Biochemist: The target is a DUF4376 domain-containing protein from Aeromonadaceae: MIISHKSPDKSGRVNAQRHENIAAGFTWNGSVFDIDPDSMGLIASRALRLILDPDITELIWRSKDNQNITFTRGEFLNFSRAVDAHVESIYQQSWASKDPPYKNQ

The starting design is a 72-residue minibinder: SEERKRELRELRRMLERFMKYIRDDRDDDDDDDDDDKTLIRFKALYEIVEKLLKNSGATEFIKRWFRLKFND

Predicted starting complex, target first:
Amino acid sequence: MIISHKSPDKSGRVNAQRHENIAAGFTWNGSVFDIDPDSMGLIASRALRLILDPDITELIWRSKDNQNITFTRGEFLNFSRAVDAHVESIYQQSWASKDPPYKNQ
Amino acid sequence: SEERKRELRELRRMLERFMKYIRDDRDDDDDDDDDDKTLIRFKALYEIVEKLLKNSGATEFIKRWFRLKFND
């Protein structure tokens, strides 16, 4: 019997799945947006700019398939919260899959 | 101002989570250099938010920098 049940091998597959879930992007109002670490940084930077500058009431944000999507400032801030929650759920699922109790304890 | 402070605190928590994810990726992956650049960006944003929460005078200075950076 091949010992394919070792924790390090399963951990590698969990990490690969996490990466794929992030790479798939995040669907918001029918459009898919990038949420890789660089995109997370750009989203956070734009949210900060909106918080600091109330004169900005709308912005254009580009979807994964390169469509220009118009957001109001409030809509973009809600989008940022949704990205935060979505990414958190992906990482929480990944961590739960790696925990030692999962493996027999 | 209170609304702005709430939004800044919320953003700070989001940045903390994102940095946690980036650090976790470093421990699982071999590519420390790329993760370090991304983490440096998040730390810079985090420090800006911290400064804004501590000093309302810094708000106008940072807003002006943001406008110059993006309007020019």
């Amino acid at each position: 019997m091949i010992i394919s049940h070792k924790s390090p091998d399963k951990s590698g597959r969990v990490n690969a799945q996490r990466h794929e879930n992030i790479a798939a992007g995040f669907t918001w109002n029918g459009s898919v947006f990038d949420i890789d670490p660089d995109s997370m940084g750009l989203i956070a930077s734009r949210a900060l700019r909106l918080i600091l500058d109330p004169d900005i009431t709308e912005l254009i944000w580009r979807s994964k398939d390169n469509q220009n999507i118009t957001f109001t400032r409030g809509e973009f801030l809600n989008f940022s919260r949704a990205v935060d929650a979505h990414v958190e759920s992906i990482y929480q699922q990944s961590w739960a899959s790696k925990d030692p109790p999962y493996k027999n304890q | 101002s209170e609304e702005r402070k709430r939004e800044l605190r919320e953003l700070r928590r989001m940045l903390e989570r994102f940095m946690k994810y980036i650090r976790d990726d470093r421990d699982d992956d071999d590519d420390d250099d790329d993760d370090d650049k991304t983490l440096i960006r998040f730390k810079a944003l985090y420090e800006i938010v911290e400064k804004l929460l501590k000093n309302s005078g810094a708000t106008e200075f940072i807003k002006r920098w943001f406008r110059l950076k993006f309007n020019d």

How does it sit?

Structural biologist: Every structure and outcome here is a computed prediction, with nothing measured. The binder's first helix runs from target I51, past R81 and D84, to Y91, W95 and R18. Its second covers the target helix bearing M40, A44 and L48, and its third reaches target R49 and L52.

Biochemist: That is the incumbent. What does E7R+L8F+F18Y+D25E do?

Structural biologist: It underperforms in silico. Binder E25 keeps the aspartate's bonds to target R18 and Y91, but R7 brings positive charge near target R81, and binder L11 loses target A44 and I51. Repulsion and looser packing may both contribute.

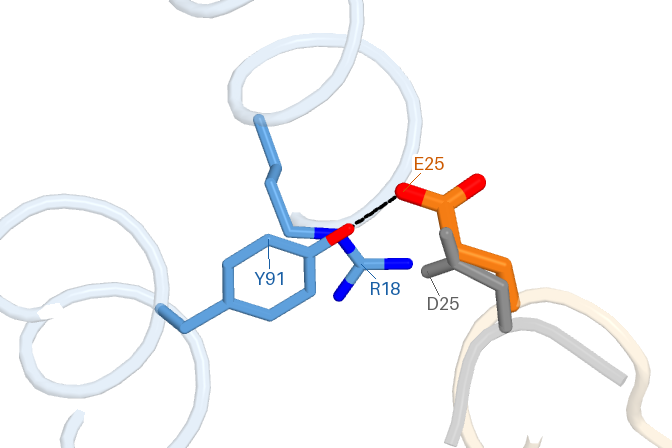
D25E beside target R18 and Y91, with the old side chain gray, the new one orange and target residues blue. These views use one predicted model apiece and draw its polar contacts as dashes; the text goes by what most predictions agree on, which may be fewer bonds.

Biochemist: And L11G+R17E+F18I+F66L?

Structural biologist: It is expected to be a far weaker binder, with no reliable placement. Glycine removes the leucine that lay against target A44, L48 and I51, while E17 puts an acid where arginine paired with target D84. Either could be costly.

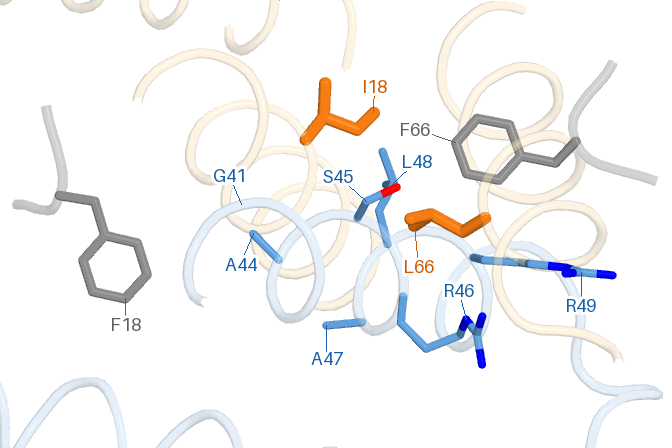
F66L and F18I, overlaid on the incumbent's pose, near target A44, L48 and R49.

Biochemist: How about R4Y+M14K+R41K+L52F?

Structural biologist: This step underperforms badly in silico. The model cannot settle on a pose, so I can only suspect that charged lysine poorly replaces binder M14 against target A44, despite the neighbouring D84.

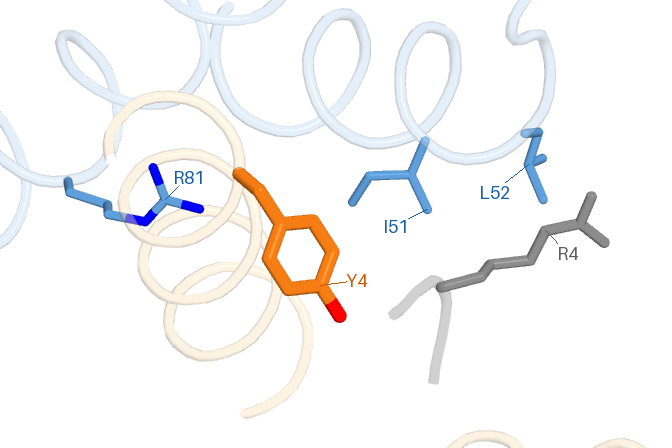
R4Y, overlaid on the incumbent's pose, near target I51, L52 and R81.

Biochemist: What comes of Y21M+L45R+F66I+N71W?

Structural biologist: It is predicted to bind much more weakly. Binder M21 keeps target V87 and Y91 but gives up E88 and W95. Binder R45 hydrogen-bonds to target S45 yet leaves A44, perhaps a poor trade for leucine's nonpolar fit.

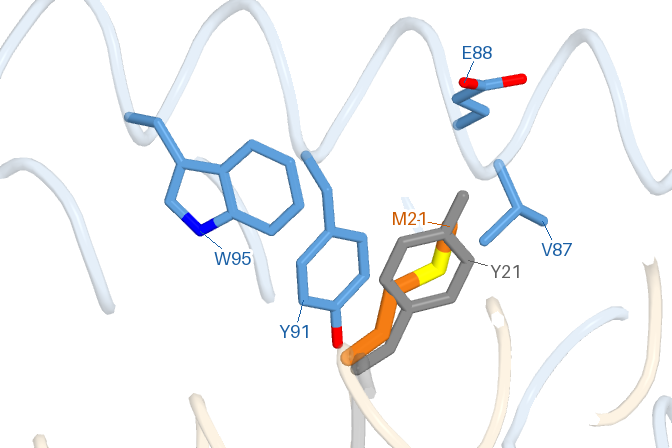
Y21M among target V87, E88, Y91 and W95.

Biochemist: And E10I+F18Y+Y21F+R41H?

Structural biologist: Weaker binding is predicted. Binder F21 keeps the tyrosine's partners, and H41 adds hydrogen bonds to target G41 and S45. Isoleucine cannot keep binder E10's salt bridge to target R81, though, which may matter more.

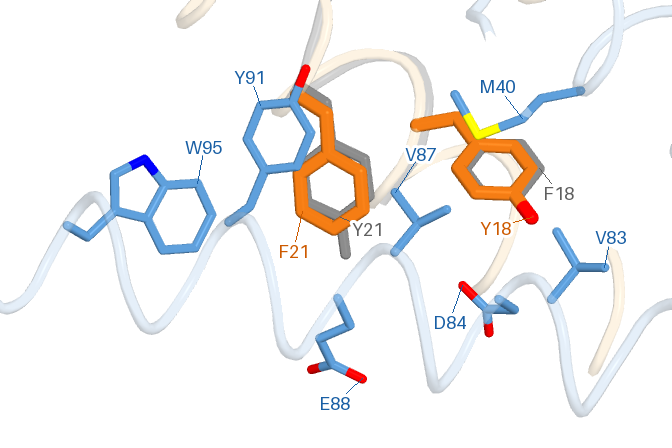
Y21F and F18Y near target M40, D84, Y91 and W95.

Biochemist: What about M14P+Y21W+D24W+F42Y?

Structural biologist: The variant falls far behind in silico and finds no dependable pose. Proline probably disrupts the binder's first helix, and the tryptophans may crowd target Y91 and W95.

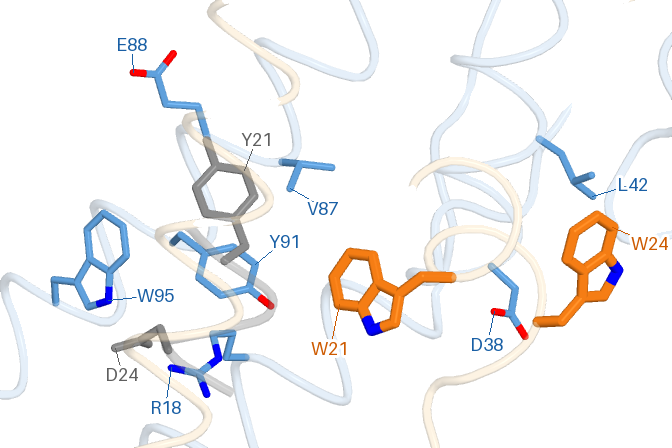
Y21W and D24W, overlaid on the incumbent's pose, near target R18, Y91 and W95.

Biochemist: Where does Y21F+D24E+I62T+F70L land?

Structural biologist: Level with the incumbent in silico, so it is not kept. Binder E24 holds target W95 but drops the salt bridge to R18, and L70 leaves target R49. Those lost contacts look dispensable here.

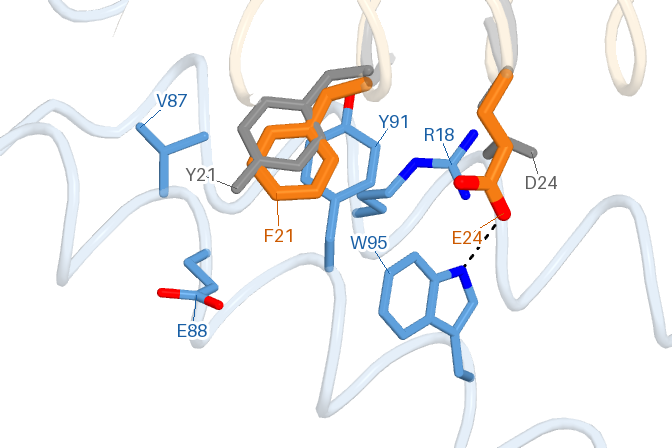
Y21F and D24E near target R18, Y91 and W95.

Biochemist: And Y21F+I22Y+D24S+R67K?

Structural biologist: Predicted binding is about unchanged, and the starting design stays. Binder S24 still hydrogen-bonds to target W95, while K67 loses the arginine's pairing with target D53. Neither binder position seems to need its salt bridge.

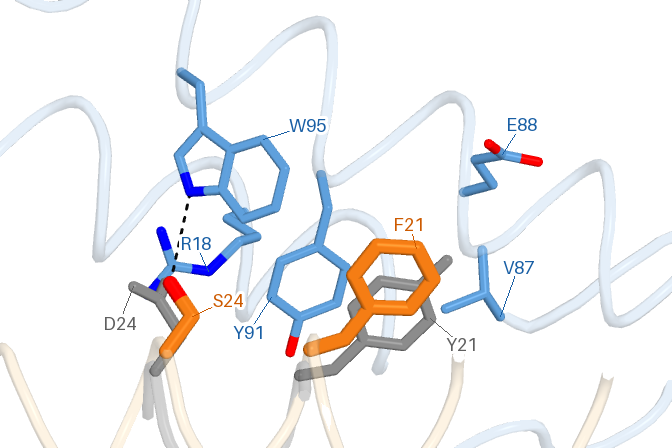
Y21F and D24S near target R18, Y91 and W95.

Biochemist: What happens with Y21R+D24E+D34K+T38A?

Structural biologist: It is predicted to bind more tightly and becomes the incumbent. Binder R21 gives up target W95 but forms salt bridges with D84 and E88 while lying along V87 and Y91. A long chain with a positive tip plausibly suits nonpolar surface edged by acids. Binder A38 keeps target P37, E24 rests against W95, and K34 grazes H19. No edit can take sole credit.

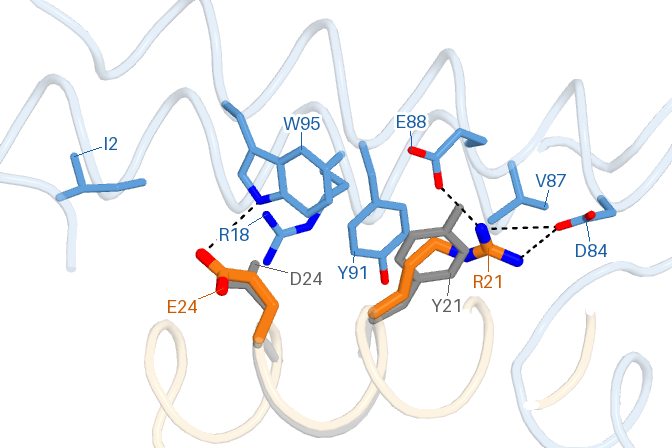
Y21R and D24E near target D84, E88, Y91 and W95.

Biochemist: From there, E7W+D29E+A38M+L52M?

Structural biologist: This is expected to be a weaker binder. Binder W7 gains target L77 but forfeits the glutamate's salt bridge to R73, and E29 loses a hydrogen bond to target N15. Binder M38 reaches target D38, but the added bulk brings no net benefit.

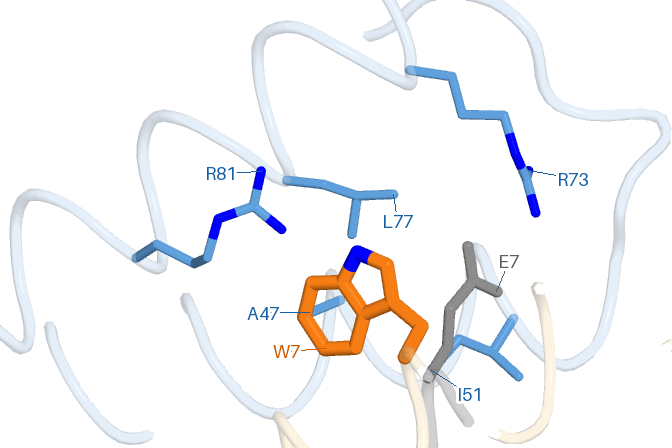
E7W near target I51, R73 and L77.

Biochemist: And E7S+E10Q+A38V+L45M?

Structural biologist: The incumbent outperforms it in silico. Binder M45 keeps target A44 and S45, but neutral S7 and Q10 surrender the salt bridges to target R73 and R81, a possible cause.

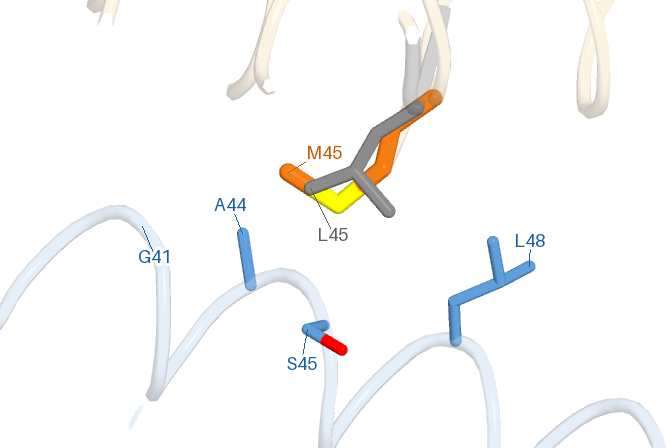
L45M near target G41, A44, S45 and L48.

Biochemist: How does E7L+R13G+F18S+F66V fare?

Structural biologist: It outperforms in silico and is the new incumbent. Binder L7 trades the salt bridge to target R73 for nonpolar contact with L77, keeping I51. Tryptophan reached both too, so leucine may fit better, or the other edits matter. Binder L11 regains target A44. Yet S18 only brushes target M40, V66 leaves the interface and G13 stays outside it, so contacts explain the gain only partly.

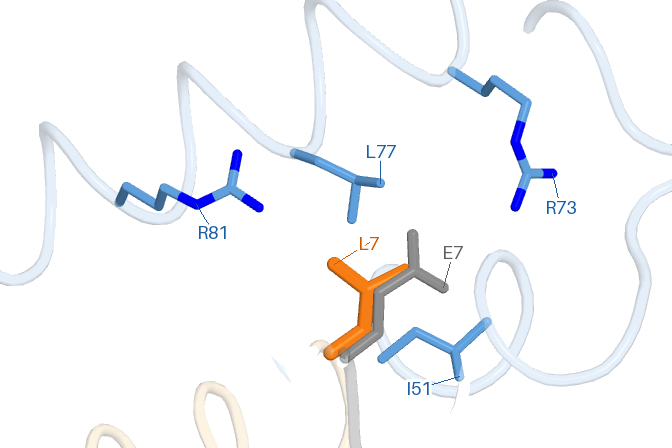
E7L near target I51, R73 and L77.

Biochemist: What about R21G+D28E+D29L+F70W?

Structural biologist: Predicted binding weakens. Binder G21 offers only a backbone hydrogen bond to target Y91, losing the arginine's salt bridges. Binder E28 keeps target K98 but loses R18, and L29 cannot hydrogen-bond to target H19. W70's new contact with target R49 apparently cannot compensate.

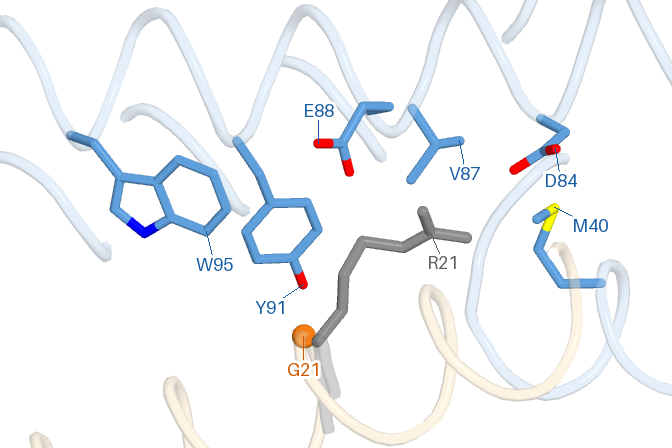
R21G near target D84, E88 and Y91.

Biochemist: And R21Y+D25F+D35T+R41S?

Structural biologist: Expect a much weaker binder. Tyrosine returns to binder position 21, recovering target W95 without the salt bridges. Binder F25 abandons target R18 and Y91 for H19 and I22, while T35 and S41 lose touch with the target. Losing the charged anchors probably contributes.

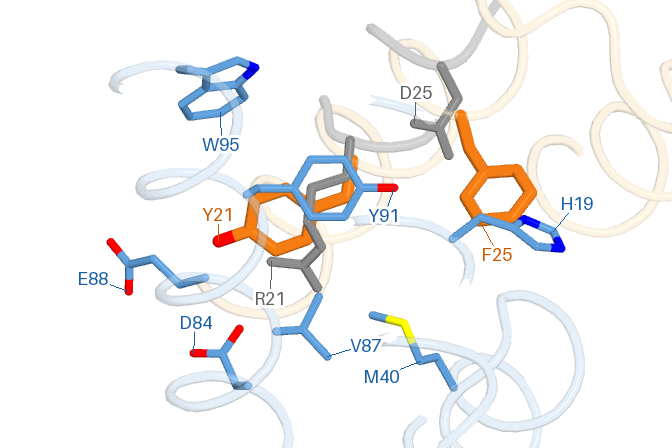
R21Y and D25F near target H19, D84, E88 and Y91.

Biochemist: What does E10L+R17L+D29E+K37Y give?

Structural biologist: Far weaker predicted binding, without a trustworthy pose. Leucines cannot replace the salt bridges from binder E10 to target R81 and binder R17 to target D84, the likeliest explanation.

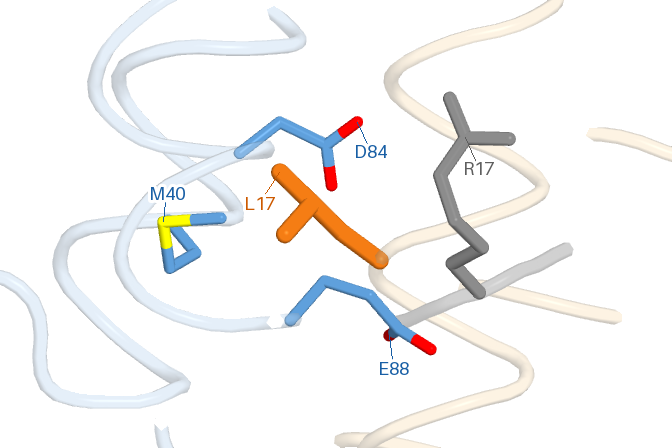
R17L, overlaid on the incumbent's pose, near target M40, D84 and E88.

Biochemist: How about I22A+D31G+V66L+D72N?

Structural biologist: It ties in silico and is not carried forward. Binder A22 lets go of target P37, which binder F42 picks up. L66 just skims target L52, and the loop edits lie outside the interface, so little seems at stake.

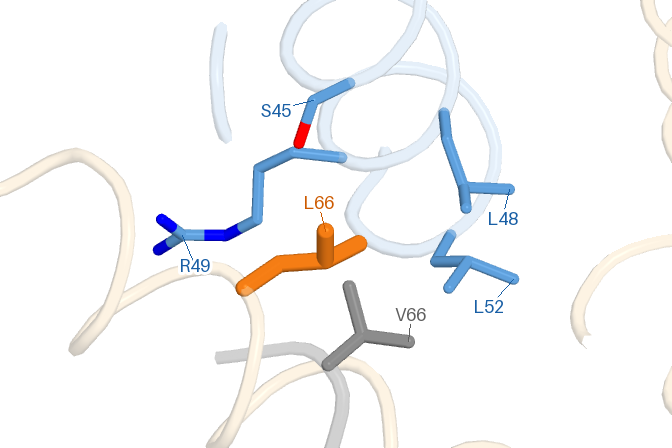
V66L near target L48, R49 and L52.

Biochemist: And E10Q+R21V+K37R+K63V?

Structural biologist: It underperforms by a wide margin in silico. Binder Q10 hydrogen-bonds to target S80 but loses the R81 salt bridge. V21 reaches only target Y91, and binder E24 and D25 slip off target W95 and Y91, suggesting that this end loosens.

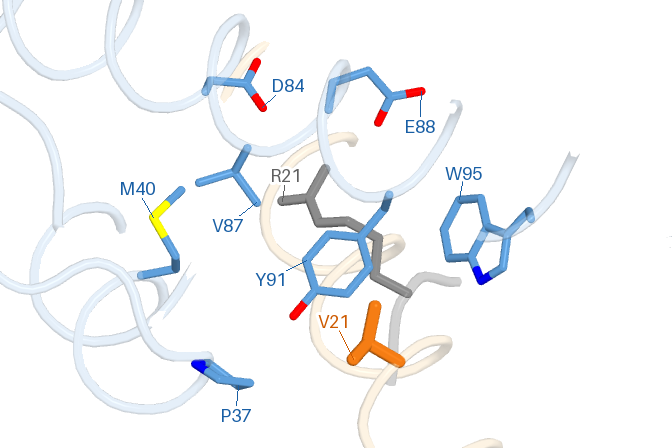
R21V near target D84, V87, E88 and Y91.

Biochemist: Which design is best overall?

Structural biologist: The one carrying Y21R+D24E+D34K+T38A and E7L+R13G+F18S+F66V: SEERKRLLRELRGMLERSMKRIREDRDDDDDDDKDDKALIRFKALYEIVEKLLKNSGATEFIKRWVRLKFND

It is predicted to bind far more tightly than the start, with a confidently modelled interface.

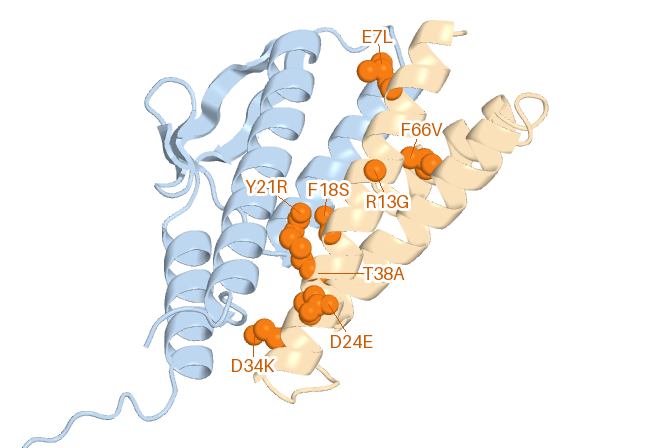
The final complex, with the target pale blue, the binder pale orange and side chains differing from the start as orange spheres.

Biochemist: So what does this target want?

Structural biologist: Edits always came in groups, so individual preferences are inferences. The predictions favor nonpolar side chains over target M40, A44, L48, I51 and L77, supplied by binder L7, L11, M14, F42 and L45, with a small residue at binder 38 beside target P37. They also favor matched charges: binder E10 for target R81, R17 and R21 for target D84 and E88, and D25 and D28 for target R18, Y91 and K98. Binder 24 tolerates several polar residues beside target W95, and the third helix needs no firm contact. The predictions disfavor removing those matched charges, putting glycine, proline or a positive charge into the nonpolar patch, and adding bulk at binder 38.